Researcher: The target is the SH2 domain of the tyrosine-protein kinase abl-1 from Caenorhabditis elegans. Its sequence is: WYHGKISRSDSEAILGSGITGSFLVRESETSIGQYTISVRHDGRVFHYRINVDNTEKMFITQEVKFRTLGELVHHHSVHADGLICLLMYPA

The starting design is an 86-residue minibinder: VANVANLSSRDKRDIVRDLKRAVYRILREERDFEDAASAVAVRANQAYAKGGSFMAPSYRRLMRKVSDAKTLAELRRDIRRALRRV

Predicted structure:
Amino acid sequence: WYHGKISRSDSEAILGSGITGSFLVRESETSIGQYTISVRHDGRVFHYRINVDNTEKMFITQEVKFRTLGELVHHHSVHADGLICLLMYPA
Amino acid sequence: VANVANLSSRDKRDIVRDLKRAVYRILREERDFEDAASAVAVRANQAYAKGGSFMAPSYRRLMRKVSDAKTLAELRRDIRRALRRV
């Protein structure tokens, strides 16, 4: 599911043949060192910045934070928690 | 009141007020399109999680506009318009 440095448009193209819950994680081109989740839902692709606090914990919402991308993705595979849907199918 | 899942009129007003306050602030303060779009989507999803069917029409409108927007100007214009209907 990790695609490295790909553009927003490239992520939309990759997910264009997917289904609801098809997702990837990419490194943002506009915010160096920042990660983004791109996920397909009901024919549309949505993009969510993975935030990092000053203790280097990663999160979508302030209420639930993780130490790694893997833990974040695993959590959001079973809880939407600020996302439009679950992260179900690695692209 | 604890676990019986009915929204009061106050709860509904608070959900709408908190959503509008958060999103108007994002549109005013964020200068990066992708950051603004991401933040709006998260707040809309959180409002939908709290409001359920009460928020569903507003949520669908907001998320459609988030998905369709290609620039910060479009996002600001279209989301502000959608929020007036919330």
């Amino acid at each position: 599911w990790y695609h490295g440095k790909i553009s927003r448009s490239d992520s939309e193209a990759i997910l264009g043949s997917g289904i609801t819950g098809s997702f990837l994680v990419r490194e943002s081109e506009t915010s160096i060192g920042q990660y983004t989740i791109s996920v397909r839902h009901d024919g549309r692709v949505f993009h969510y910045r993975i935030n990092v606090d000053n203790t280097e914990k990663m999160f979508i919402t302030q209420e639930v934070k993780f130490r790694t991308l893997g833990e974040l993705v695993h959590h959001h595979s079973v809880h939407a928690d600020g996302l439009i849907c679950l992260l179900m199918y690695p692209a | 009141v604890a676990n019986v899942a009915n929204l009061s009129s106050r709860d509904k007003r608070d959900i709408v007020r908190d959503l509008k306050r958060a999103v108007y602030r994002i549109l005013r303060e964020e200068r990066d399109f992708e950051d603004a779009a991401s933040a709006v989507a998260v707040r809309a999803n959180q409002a939908y999680a709290k409001g359920g069917s009460f928020m569903a029409p507003s949520y669908r409108r907001l998320m459609r506009k988030v998905s369709d927007a290609k620039t910060l100007a479009e996002l600001r214009r279209d989301i502000r318009r959608a929020l007036r209907r919330v």

What site does it occupy?

Modeller: The site centres on a target strand carrying Arg44, Phe46, Tyr48 and Arg49, flanked by a helix bearing Arg8 and a loop running from Gly82 to Ile84. The binder covers it with helices 2 and 3. All structures and binding outcomes here come from computation, not measurement.

Researcher: What does S38A do in helix 2?

Modeller: It is predicted to weaken binding. Binder Ser38 rests against target Tyr48 and Arg49 and hydrogen-bonds to the Arg49 backbone. Alanine keeps only the packing with Arg49, and the binder shifts, taking its Ala41 and Val42 off target Tyr48. The hydroxyl probably helps position the helix.

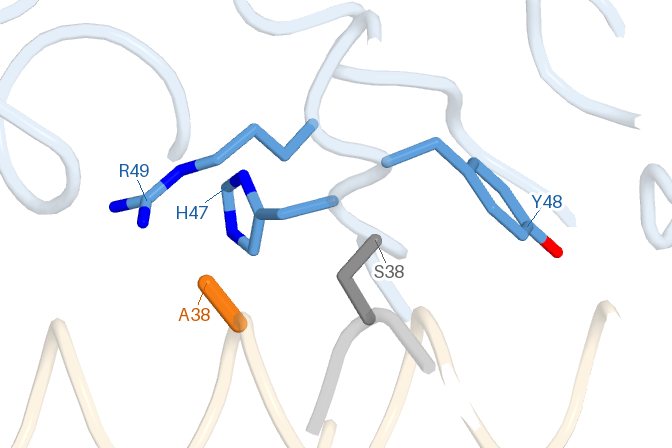
S38A near target His47, Tyr48 and Arg49, with the old side chain gray, the new one orange and target residues blue. The close-ups each come from a single predicted structure, whose polar contacts are dashed; some don't hold up in repeat predictions, and the text doesn't count them.

Researcher: And A41K, a turn along?

Modeller: It ranks far lower than the start. Binder Ala41 lies against target Tyr48, and with lysine no reliable binding arrangement emerges. There may be no room for a long, charged side chain.

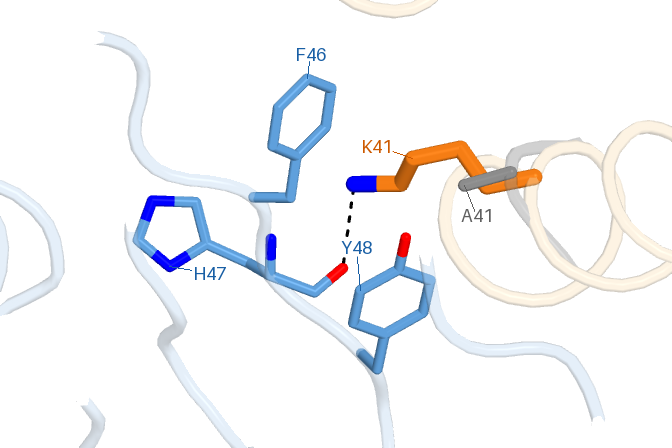
A41K beside target Phe46, His47 and Tyr48.

Researcher: What about E34S+V42D+S67L?

Modeller: Predicted binding is greatly reduced, and the binder's placement becomes uncertain. In the start, binder Glu34 forms salt bridges with target Arg8 and Arg26, binder Val42 meets target Tyr48, and Ser67 in binder helix 3 hydrogen-bonds to target Arg44. Each mutation changes the chemistry behind a contact, so none can be blamed alone.

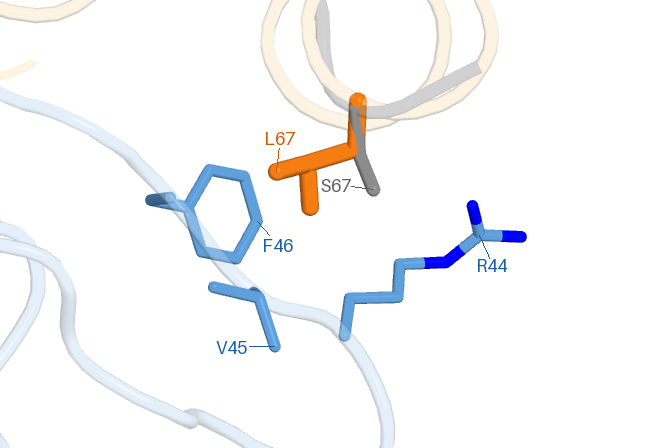
S67L near target Arg44, Val45 and Phe46, with the variant overlaid on the earlier pose.

Researcher: How does the loop mutation K70R fare?

Modeller: It is predicted to strengthen binding and gives the best design so far. Binder Lys70 has no lasting partner, whereas arginine forms a salt bridge with target Glu12. Its broad guanidinium group may reach that carboxylate well enough to offset the nearby positive charge of target Arg8.

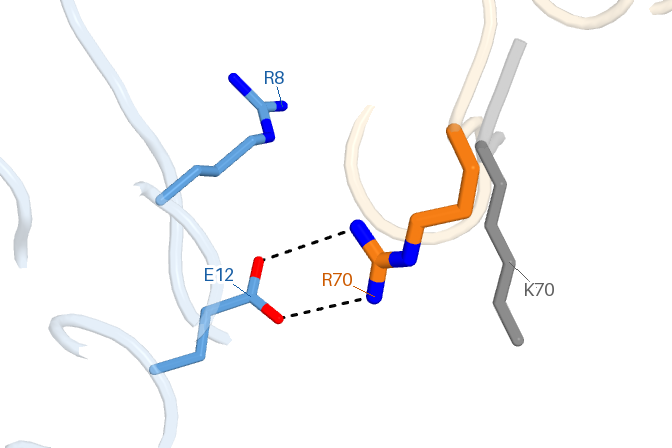
K70R with target Arg8 and Glu12.

Researcher: With K70R carried forward, what does V42L do?

Modeller: The variant ranks much lower. Valine sits against target Tyr48, but leucine only grazes target Asn51. The binder moves, and its Asp32 and Glu34 lose salt bridges to target Arg49. Both side chains are hydrophobic, so shape seems to matter here.

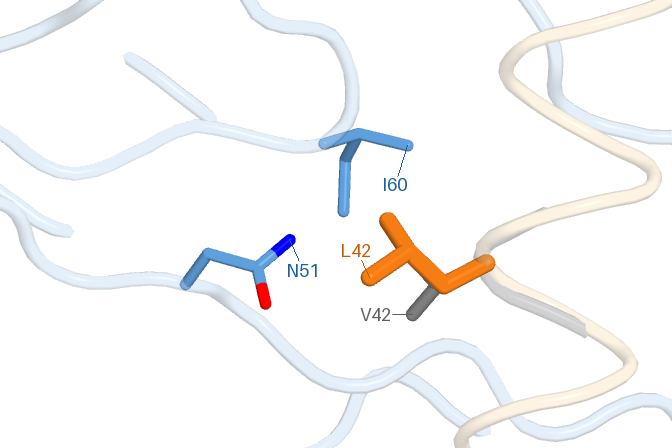
V42L near target Asn51 and Ile60, with the old binder overlaid on the new pose.

Researcher: And S67Y in helix 3?

Modeller: It is predicted to be highly damaging. Tyrosine still touches target Arg44 and Phe46 but lacks serine's hydrogen bond to Arg44. Binder Phe33 also leaves target Arg8, and binder Asp32 and Glu34 lose their bridges to target Arg49, suggesting that the bulky ring disturbs the wider fit.

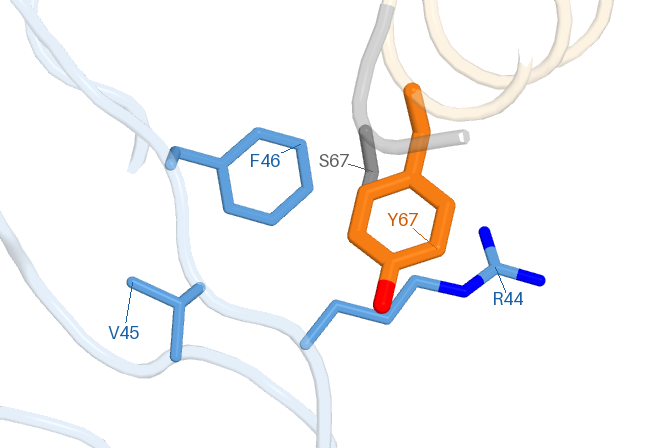
S67Y beside target Arg44, Val45 and Phe46.

Researcher: What about R64Y, a turn earlier?

Modeller: Predicted binding is essentially unchanged, and the mutation is not kept. Tyrosine lies against target Arg44, as arginine does. Binder Asn45 and Ser67 lose hydrogen bonds to target Tyr48 and Arg44 respectively, and the contacts do not explain why that costs so little.

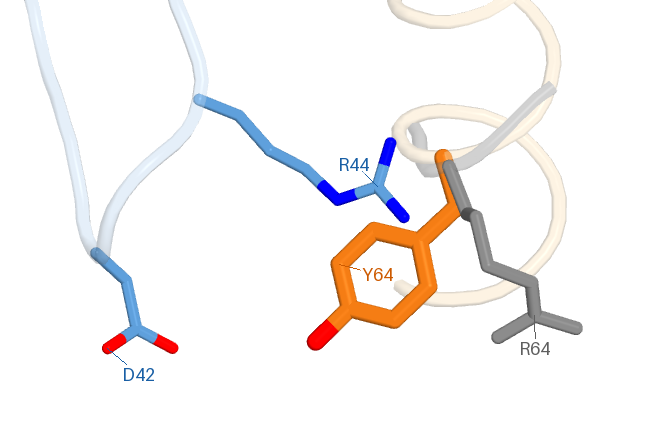
R64Y with target Asp42 and Arg44.

Researcher: And R64P?

Modeller: It ranks higher and joins K70R in the best design so far. Proline hardly reaches target Arg44, binder Ser67 switches its hydrogen bond from that arginine to the backbone of target Val45, and binder Met63 leaves target Ile84. Proline often distorts helices, so a local adjustment may help. Charge removal alone seems insufficient, since tyrosine brings no gain.

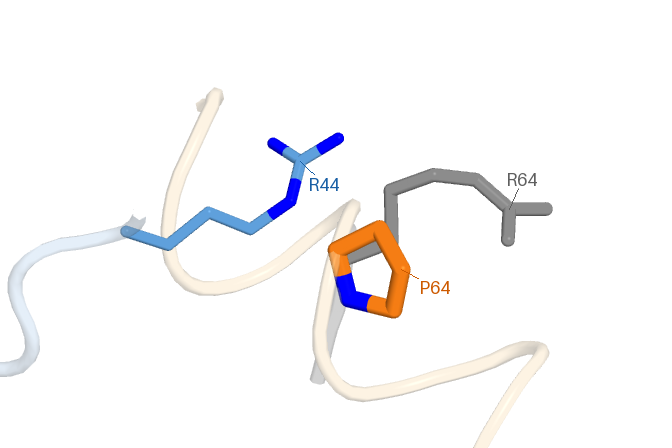
R64P next to target Arg44.

Researcher: What does Q46L do in helix 2?

Modeller: It is predicted to be tolerated, with no real gain, and is left out. Glutamine skims target Thr61 and Glu63, while leucine settles against target Thr61 and Gly82. Extra packing at this edge appears to add little.

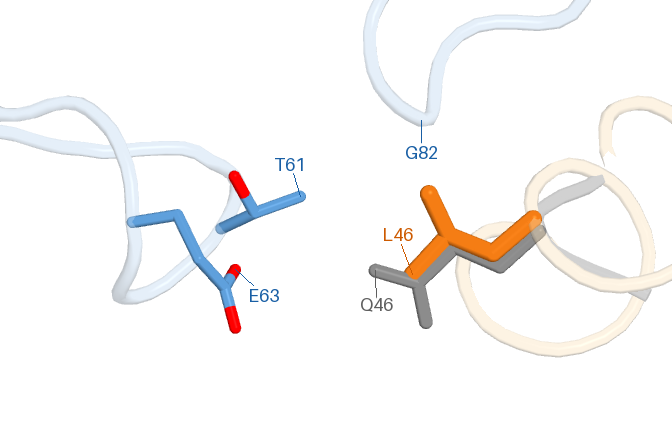
Q46L among target Thr61, Glu63 and Gly82.

Researcher: How about Y59H in helix 3?

Modeller: It is predicted to weaken binding sharply. Binder Tyr59 leans on target Ile84, and the histidine variant cannot be placed with confidence. The smaller, more polar ring may cover that hydrophobic side chain less well in this particular design.

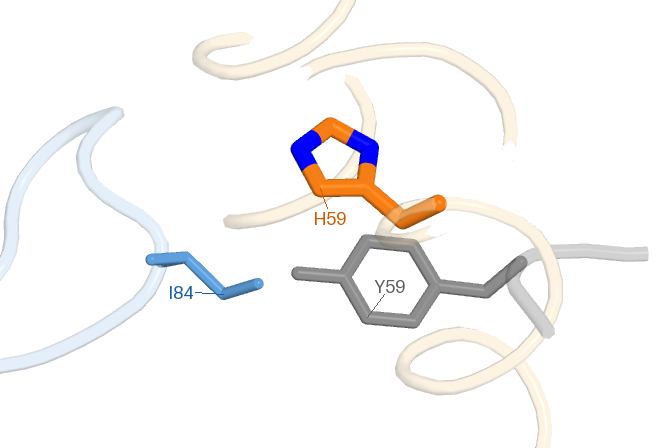
Y59H near target Ile84, with the variant overlaid on the earlier pose.

Researcher: And V4S, near the binder's N-terminus?

Modeller: It ranks about the same and is not retained. Neither valine nor serine makes a persistent target contact from this loop.

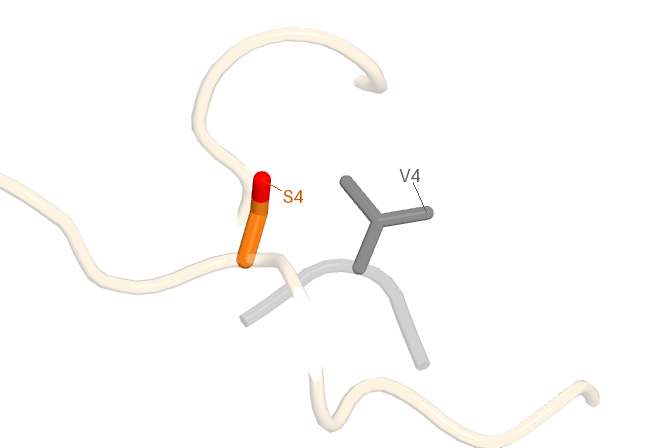
V4S, with no target residue close enough to draw.

Researcher: What happens with S38V?

Modeller: Predicted binding is much reduced, with no dependable pose. Valine cannot supply serine's hydrogen bond to the backbone of target Arg49, and its branched side chain may crowd the strand.

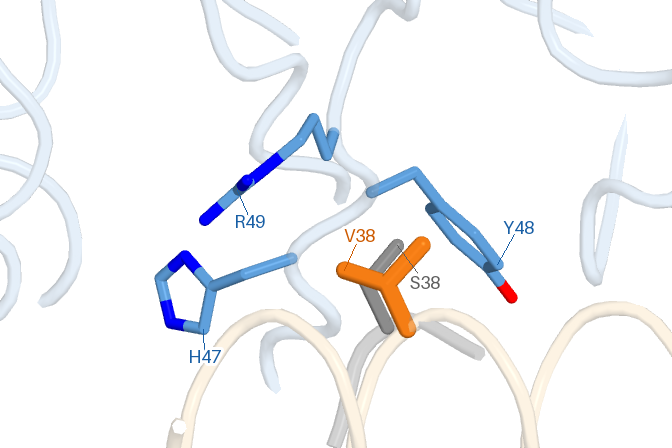
S38V beside target His47, Tyr48 and Arg49.

Researcher: And S38D?

Modeller: This variant ranks far lower. Aspartate gains a salt bridge with target Arg8 but loses the backbone hydrogen bond to target Arg49. Target Tyr48 also loses its packing with binder residues 38 and 42 and its hydrogen bond to binder Asn45. A charge pair apparently cannot replace serine's close fit.

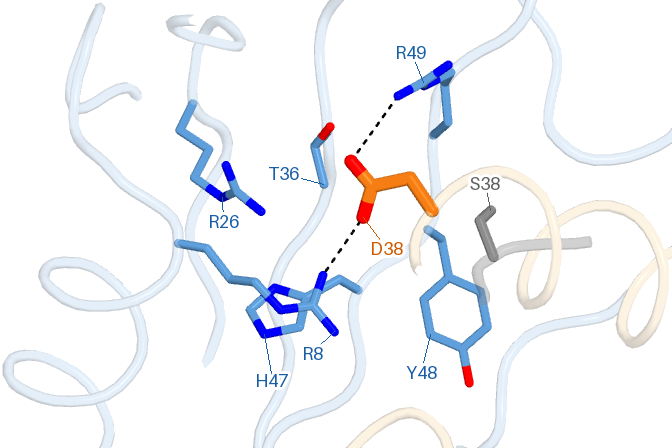
S38D with surrounding target residues, including Arg8, Arg26, Tyr48 and Arg49.

Researcher: What does V42E do?

Modeller: It is predicted to be severely damaging. Glutamate gives up valine's contact with target Tyr48 and merely brushes target Asn51. The binder shifts, breaking the hydrogen bond from its Ser38 to target Arg49 and the bridge from its Glu34 to target Arg26. Together with leucine, this suggests the position needs a side chain both compact and nonpolar.

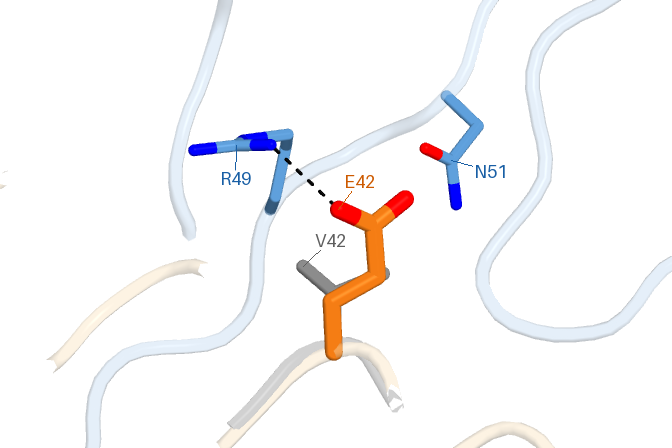
V42E near target Arg49 and Asn51, with the old binder overlaid on the new pose.

Researcher: How does V4S+Y59H+P64R compare?

Modeller: The combination is predicted to be advantageous, and all three mutations are kept. Binder Ser4 still has no steady partner, while His59 takes over tyrosine's contact with target Ile84. The restored binder Arg64 lies against target Arg44 despite their like charges. Binder Met63 regains target Ile84, and binder Ser67 returns its hydrogen bond from target Val45 to Arg44.

Y59H alone ranks far lower in the Pro64 design, so its effect depends on context. Perhaps histidine is acceptable when binder Met63 also covers target Ile84, but no single mutation can take the credit.

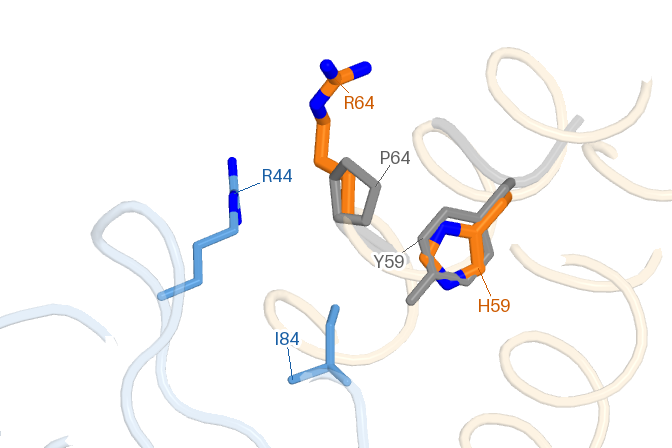
P64R and Y59H with target Arg44 and Ile84.

Researcher: From there, what about F33Q+S38T+N45W in helix 2?

Modeller: It ranks far below the best design so far and yields no trustworthy pose. Beforehand, binder Phe33 rests on target Arg8 and binder Ser38 bonds to the target Arg49 backbone. Binder Asn45 hydrogen-bonds to target Tyr48 and the Gly82 backbone, a role tryptophan is unlikely to fill, though the three effects cannot be separated.

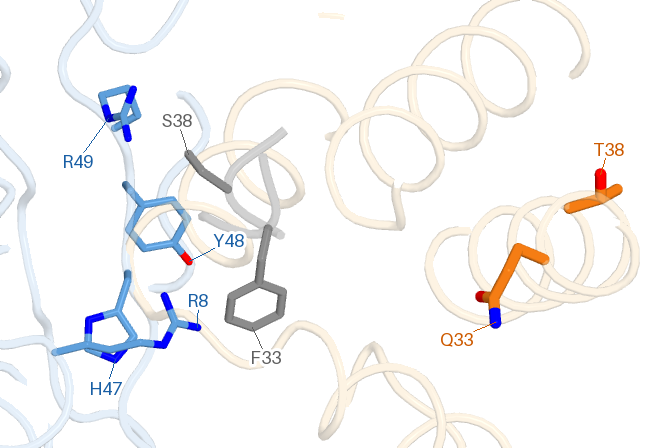
S38T and F33Q near target Arg8, His47, Tyr48 and Arg49, with the variant overlaid on the earlier pose.

Researcher: Which design ranks highest overall?

Modeller: The one carrying V4S+Y59H+K70R, which ranks far above the start and has a confidently predicted interface. Its sequence is: VANSANLSSRDKRDIVRDLKRAVYRILREERDFEDAASAVAVRANQAYAKGGSFMAPSHRRLMRKVSDARTLAELRRDIRRALRRV

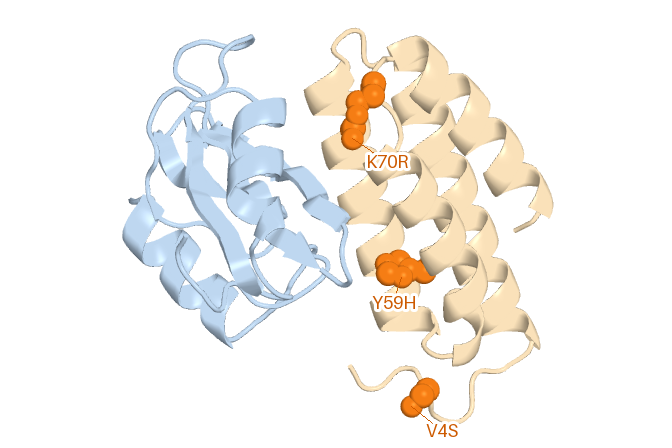
The final complex, with the target pale blue, the binder pale orange and side chains that differ from the start as orange spheres.

Researcher: What does this target want from a binder?

Modeller: The predictions favor compact side chains where helix 2 crosses target Tyr48: binder Ser38 for its hydrogen bond to the strand's backbone, Ala41 and Val42 for close nonpolar packing, and Asn45 for hydrogen bonds to the tyrosine and neighbouring loop. Nearby, binder Asp32, Glu34 and Asp35 supply negative charge for target Arg8, Arg26 and Arg49.

On helix 3, they favor binder Met63 against target Phe46 and Ile84, with a ring at binder position 59 alongside, and a small polar Ser67 and acidic Asp68 facing target Arg44. Arginine at binder position 70 adds a salt bridge to target Glu12.

Binder positions 4, 46 and 64 allow some variety. The predictions argue against replacing Ser38, putting longer or charged side chains at 41 or 42, adding a bulky ring at 67, or introducing His59 alone into the Pro64 design.